# Substitutions in a minibinder for a GreA/GreB domain protein

Our target was a transcription elongation factor GreA/GreB C-terminal domain-containing protein from Sphingomonadales.

Target sequence: MIADAPASLRPAIILADKEADTLLELAIALSDRCPDLCRMLADEVDRAKIVAKSDLPSNVTTIGSIVRFHDEGSGAVRTVEIVYPSQADIALDRVSVMSPIGAGLIGLSEGQSISWPDLQGRYRRLSIQRVTNPSKSDER

Starting minibinder: NDEEEVEELFQRFLRIFKRVSGGKSPSDRKVRQEALSLAERLISKMKSGKLPYDPELKRKITKALIYFLIFFQKLQ

This is the structural model for those sequences.
Amino acid sequence: MIADAPASLRPAIILADKEADTLLELAIALSDRCPDLCRMLADEVDRAKIVAKSDLPSNVTTIGSIVRFHDEGSGAVRTVEIVYPSQADIALDRVSVMSPIGAGLIGLSEGQSISWPDLQGRYRRLSIQRVTNPSKSDER
Amino acid sequence: NDEEEVEELFQRFLRIFKRVSGGKSPSDRKVRQEALSLAERLISKMKSGKLPYDPELKRKITKALIYFLIFFQKLQ
């Protein structure tokens, strides 16, 4: 009956300017392969808060973030790195931003949740427990 | 100027997209080819960095292109 969650269950995401542009370009390039995901991601970018990269809060999921999250559908807590599609590697827990998990988490802040569909179109909650941005913690 | 050219191209694309998506029989080969040609021109401007400086308009154009490409795939 109702496929989309209310606005309070899908908070506006926060994206760096260049990241928003890159996501839309990827959605154009991959529209033949994952049309529903590309459409949903384009809708998320359309309603996102777009900021300069220097203004992106440090607790927001972006490309390169290591994210610990709870997937209510599977009951699992997972930790993944969000990467561009060419860098995806399941053995290293590197998840493409153009996957259901990656697209659902991008732009969310630590402590936020989103109702997001799996590959079968079934909605479940993804809840971010921790966002770690390695550029700040890497002094070496 | 270049910004006016892109806006005119986008408005023409939207009109043609409306005809293709709103028709009872979107099998008119001429109309589909014109729509695809306009989309390809807009994509070319996107790849060469010639879309408008206004980020909201730029994103509106790219979102419309995504919706069109998904729709066009269903016509085949």

All the structures and binding outcomes you will meet here came from computation, and none was measured.

## K58G+R59W

We began with K58G+R59W, which was predicted to diminish binding sharply. In the parent, our starting design, Lys58 and Arg59 both formed salt bridges with the target's Asp21. The mutant could not be placed reliably on the target. Losing those charges was a plausible cause, though glycine can also loosen a helix.

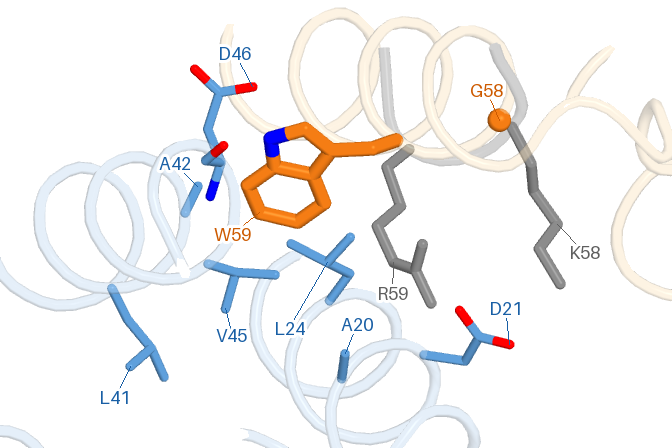
R59W and K58G laid onto the parent's pose near the target's Asp21 and Leu24, with old side chains gray, new ones orange and target residues blue. Throughout, dashed lines are the polar contacts of just the one model drawn; the discussion ignores those that don't recur across predictions.

## T62K+I70T

With T62K+I70T, the model made binding far more likely. Like the threonine before it, Lys62 lay against the target's Leu24 and Ile28, but it also reached Glu25 for a salt bridge. Ile70 had rested on the target's Pro35 and Arg39; Thr70 kept Pro35, met Ser31 and hydrogen-bonded to Arg39. Either new polar interaction could have helped, and this mutant became the parent.

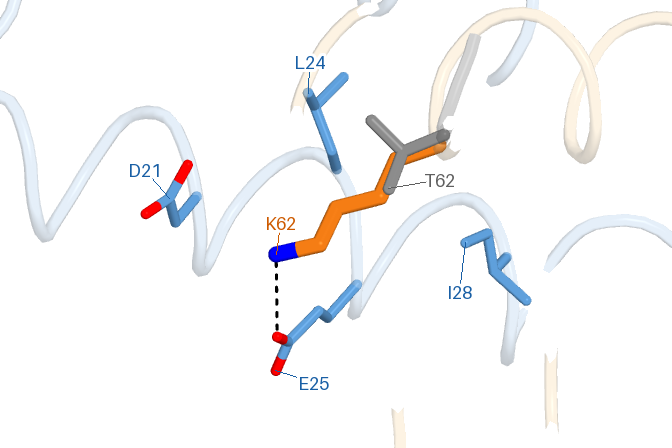
T62K beside the target's Leu24, Glu25 and Ile28.

## R59I+L65F+I66W+L69T

This mutant was predicted to destabilize the complex severely, and no dependable pose emerged. The parent's Ile66 had nestled among the target's Leu24, Ala27, Ile28, Cys38 and Ala42, where tryptophan may have been too bulky. Arg59's bridge to the target's Asp21 was sacrificed too, so the blame could not be assigned.

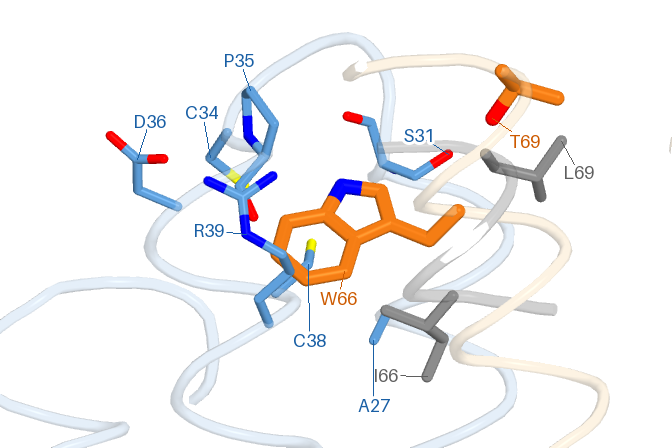
I66W and L69T laid onto the parent's pose near the target's Ala27, Ser31 and Cys38.

## K45M+M46L+K62T+K63R

Here the model judged binding much less likely. Returning to Thr62 gave up the bridge to the target's Glu25, and Leu46 only grazed Ile28, which methionine had covered. Arg63 bridged to the target's Asp43 instead of Asp46, while binder position 45 stayed off the interface. Thinner coverage of the hydrophobic patch may have mattered.

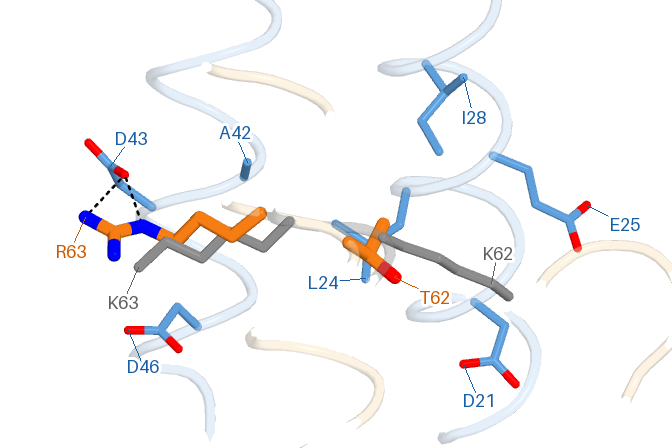
K62T and K63R with the target's Glu25, Ile28, Asp43 and Asp46.

## L69A+F71H

Predicted binding diminished with L69A+F71H. Both binder positions were peripheral: Leu69 had brushed the target's Ile28 and Ser31, and Phe71 its Arg39. Alanine retained only the touch on Ser31, and histidine made no lasting contact. Perhaps the original hydrophobic side chains also supported the binder's fold.

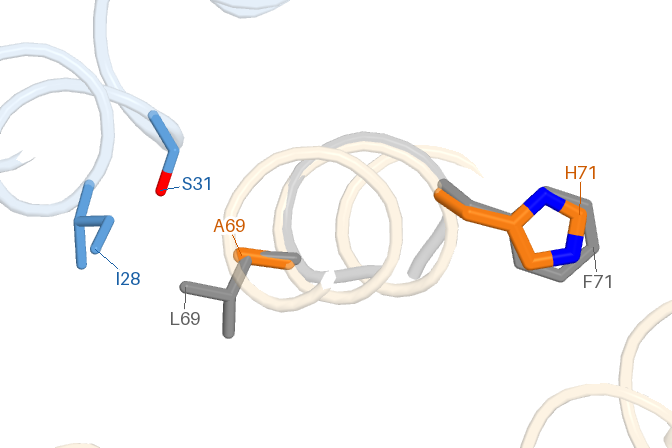
L69A and F71H with the target's Ile28 and Ser31.

## L65W+Q73R

This pair strongly destabilized the modelled complex. Trp65 still met the target's Ile28, and Arg73 lay against Asp32 as glutamine had, without forming a salt bridge. The binder's Met46, however, lost Ile28. Tryptophan might have crowded it out, though the contacts explained little of so large a drop.

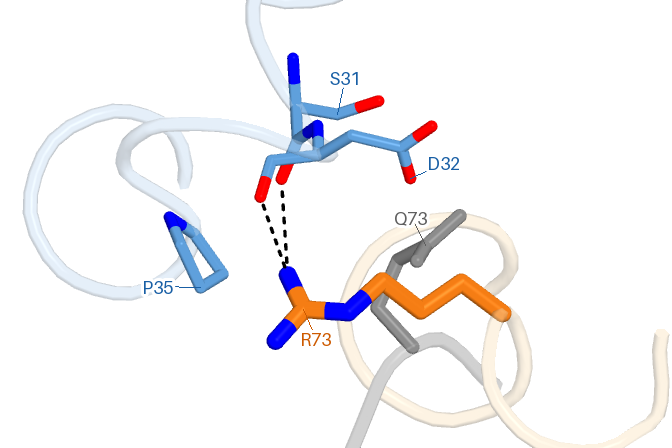
Q73R near the target's Ser31, Asp32 and Pro35.

## K62N+L69Y

By the model, K62N+L69Y was far less likely to bind. Asn62 kept the target's Leu24 and Ile28 but, being short and neutral, lost the bridge to Glu25. Tyr69 merely skimmed the target's Ser31, and the binder's Met46 again left Ile28. The added aromatic ring seemed to buy nothing.

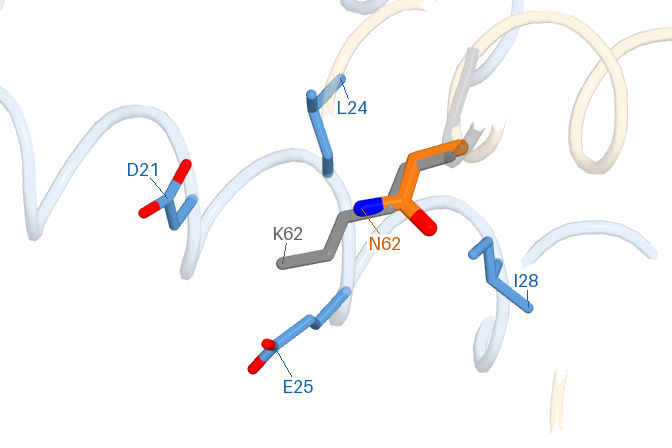
K62N beside the target's Leu24, Glu25 and Ile28.

## K62R+L65D

A steep fall in predicted binding followed K62R+L65D. Arg62 reproduced lysine's contacts, including the bridge to the target's Glu25. Asp65, though, scarcely reached the target's Ile28, where leucine had sat, and the binder's Met46 lost it too. My suspicion fell on the aspartate, a negative charge beside a hydrophobic patch on an acidic surface.

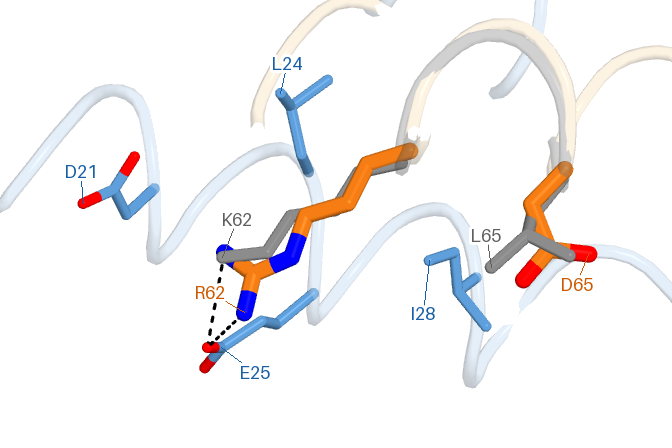
K62R and L65D with the target's Glu25 and Ile28.

## R59H+K62R+I66M+Y67F

These substitutions were predicted to diminish binding greatly, and the binder settled into a different pose. His59 lost arginine's bridge to the target's Asp21, while Phe67 lacked the hydroxyl for tyrosine's hydrogen bond to Asp43; both disengaged. Arg62 now paired with the target's Asp17 and Asp21, and Met66 shifted toward Ala42 and Asp46. New salt bridges apparently could not replace the original fit.

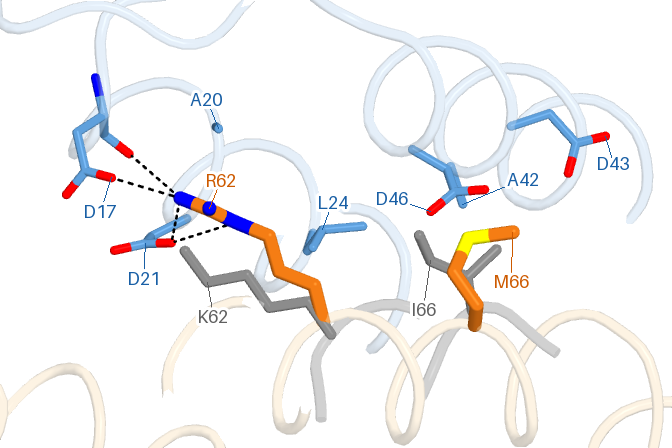
I66M and K62R with the target's Asp17, Asp21, Ala42 and Asp46, the old binder laid onto the new pose.

## R59I+K62L+I66L+Q73H

The model rated this mutant much less likely to bind. Ile59 and Leu62 forfeited the bridges to the target's Asp21 and Glu25, respectively. Leu66 kept most of isoleucine's neighbors but lost the target's Leu24, and His73 drew back from Asp32. Removing positive charge opposite an acidic helix probably contributed.

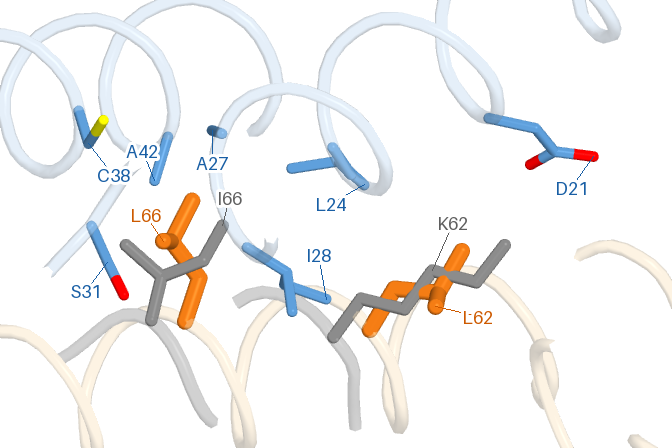
I66L and K62L near the target's Leu24, Ala27, Ile28 and Cys38.

## K63R+L69E

This combination was predicted to destabilize the complex considerably. Arg63 preserved lysine's bridge to the target's Asp46, whereas Glu69 lost leucine's light touch on Ile28. Such modest contact changes hardly explained the result, but an added carboxylate might have been repelled by the acidic target.

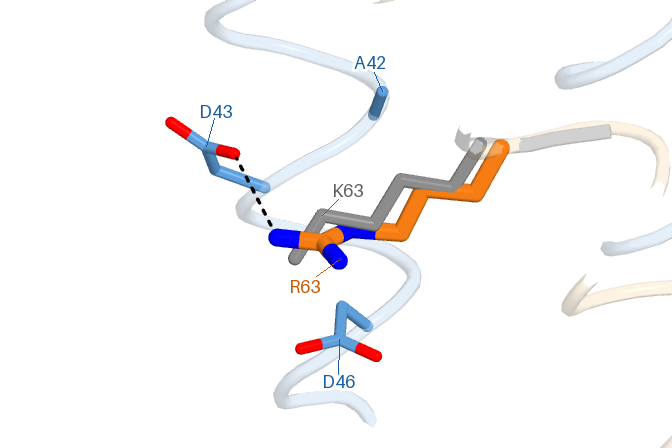
K63R facing the target's Ala42, Asp43 and Asp46.

## K58R+K62M

K58R+K62M was predicted to boost binding. The parent's Lys58 had only brushed the target's Asp21; the longer arginine formed a salt bridge there. Met62 surrendered the bridge to the target's Glu25 but lay across Asp21, Leu24 and Ile28, and the binder's Arg59 gained a hydrogen bond to Asp17's backbone. Better charge pairing near Asp21 may have outweighed the loss. This mutant took over as parent.

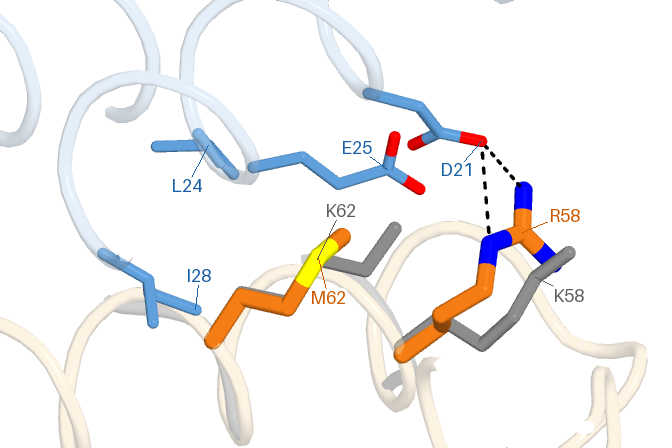
K62M and K58R beside the target's Asp21, Leu24, Glu25 and Ile28.

## Q11S+K63R+I66V+F72L

The model found this mutant more likely to bind, and it was carried forward as the parent. The smaller Val66 kept the target's Ala27, Ile28, Cys38 and Ala42 but released Leu24. Arg63 picked up Leu24 and bridged to Asp46, though without lysine's bridge to Asp43. The binder's Tyr67 gained the target's Ala42, hinting at a closer fit. Binder positions 11 and 72 lay outside the interface, and no single substitution could take the credit.

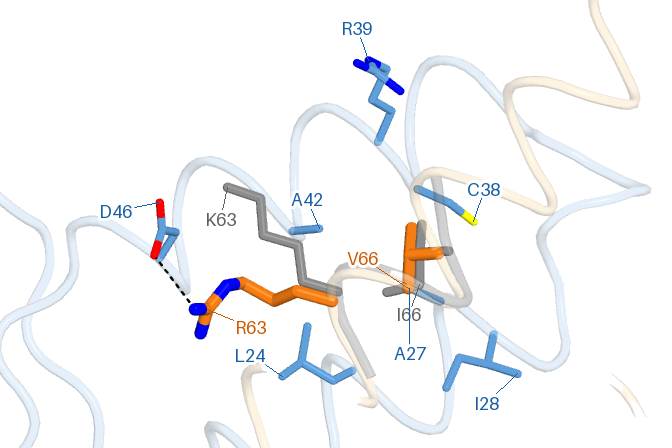
I66V and K63R among the target's Leu24, Ala27, Cys38, Ala42 and Asp46.

## S21K+K45F

Predicted binding was essentially unchanged by S21K+K45F, so the parent stayed. Neither binder position engaged the target before or after. The binder's Lys74 lost its bridge to the target's Asp36, which suggested that this outlying pair was dispensable.

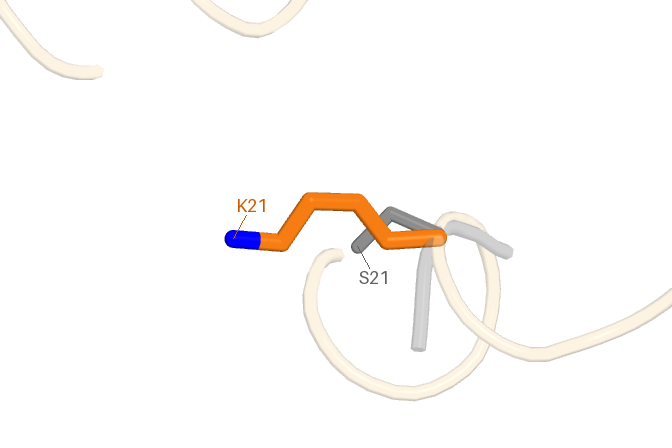
S21K, with no target residue close enough to be drawn.

## P55F+R58W+L69F+Q73N

For this mutant, the model predicted a badly destabilized complex. Trp58 abandoned arginine's bridge to the target's Asp21, Phe55 lost proline's slight touch on Asp17, and the binder's Arg59 no longer paired with Asp17. The shorter Asn73 lost the target's Pro35. Phe69 did settle on the target's Ile28, but the binder's Ile43 and Met46 left it, so the ring may simply have displaced them.

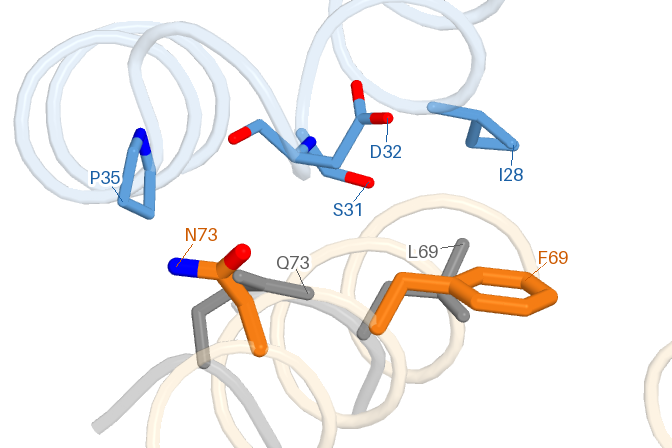
Q73N and L69F near the target's Ile28, Asp32 and Pro35.

## S48K+Q73E

With S48K+Q73E, binding was about as likely as before, by the model, and the parent was retained. Binder position 48 remained out of contact, while Glu73 rested on the target's Asp32 and Pro35 just as glutamine had. Shape may have counted for more than charge at this edge.

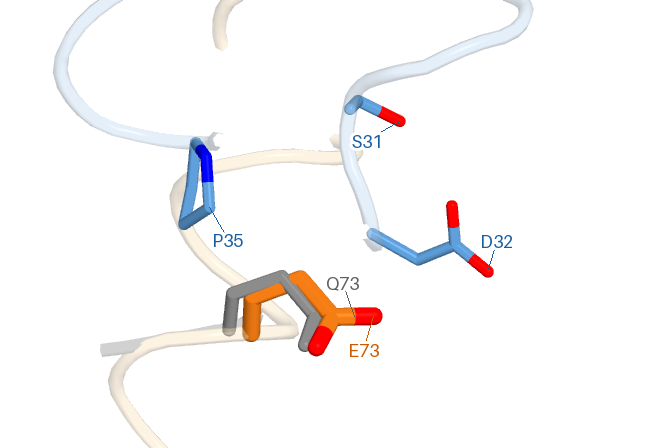
Q73E beside the target's Ser31, Asp32 and Pro35.

## R59K+L65R+V66I+L69F

Binding was predicted to diminish drastically here, and the model could not settle on a pose. The parent's Arg59 had bridged to the target's Asp17 and Asp21, and Leu65 had covered Ile28. Isoleucine at 66 had been tolerated earlier, so likelier causes were the shorter Lys59, the charged Arg65 or the bulky Phe69.

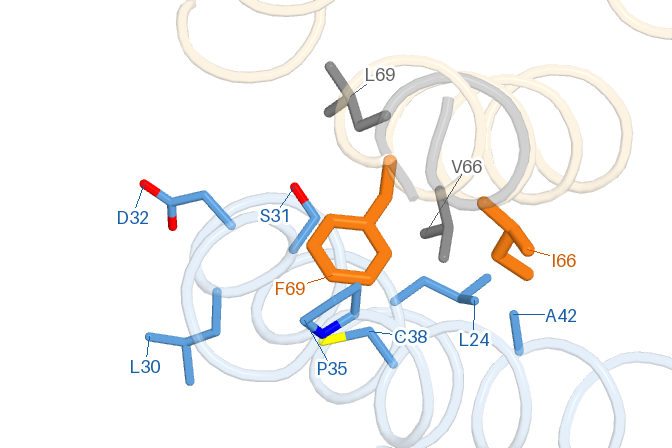
V66I and L69F laid onto the parent's pose near the target's Leu24, Ser31, Cys38 and Ala42.

## S25R+M62K

S25R+M62K left the predicted stability of the complex about level, and the parent stood. Arg25, in a binder loop, stayed clear of the target, as serine had. Lys62 kept methionine's contacts with the target's Leu24 and Ile28 and bridged to Asp21 and Glu25, but the binder's Arg59 lost its own bridge to Asp21. Gain and loss may have cancelled.

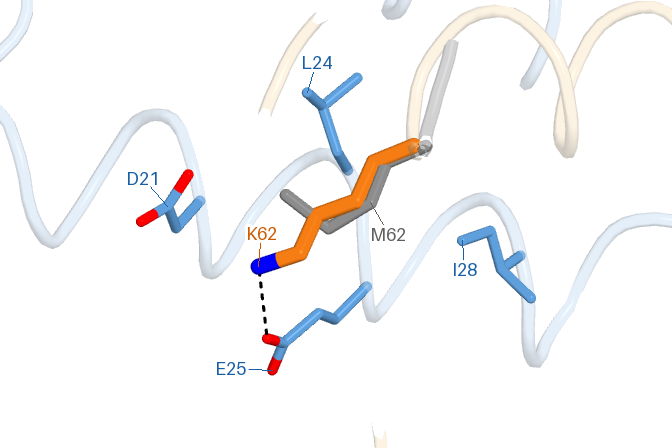
M62K with the target's Asp21, Leu24, Glu25 and Ile28.

## What the predictions favored

The best design overall was the Q11S+K63R+I66V+F72L mutant, which also inherited K58R, T62M and I70T. By the model, it was far more likely to bind than the starting design, and its interface was predicted with confidence.

Final sequence: NDEEEVEELFSRFLRIFKRVSGGKSPSDRKVRQEALSLAERLISKMKSGKLPYDPELRRKIMRALVYFLTFLQKLQ

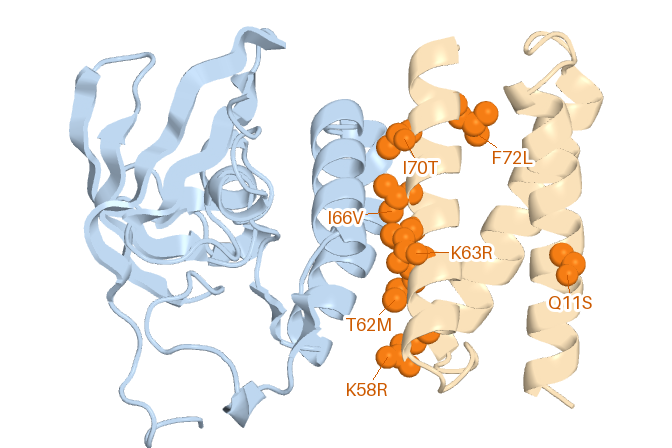
The whole final complex, with the target pale blue, the binder pale orange and side chains that differ from the start as orange spheres.

So what did this target want? The predictions favored a helix with a compact hydrophobic center and positive charges alongside. Valine or isoleucine at binder position 66 fitted among the target's Ala27, Ile28, Cys38 and Ala42, while Ile43, Met46 and Leu65 from the binder covered Ile28. Position 62 suited the long, flexible methionine or lysine, lying over the target's Leu24 and Ile28.

Around that center, the favored design set Arg58 and Arg59 against the target's Asp21, with Arg59 also reaching Asp17, and arginine or lysine at 63 against Asp46. The binder's Tyr67 hydrogen-bonded to the target's Asp43, Thr70 sat by Ser31, Pro35 and Arg39, and glutamine or glutamate at 73 met Asp32 and Pro35.

The predictions argued against removing the positive charge at 58, replacing Arg59, crowding position 66, or exchanging Leu65 or Leu69, particularly for charged or aromatic side chains. Because substitutions always came in groups, those warnings rested on recurring patterns and plausible chemistry, and none was tested alone.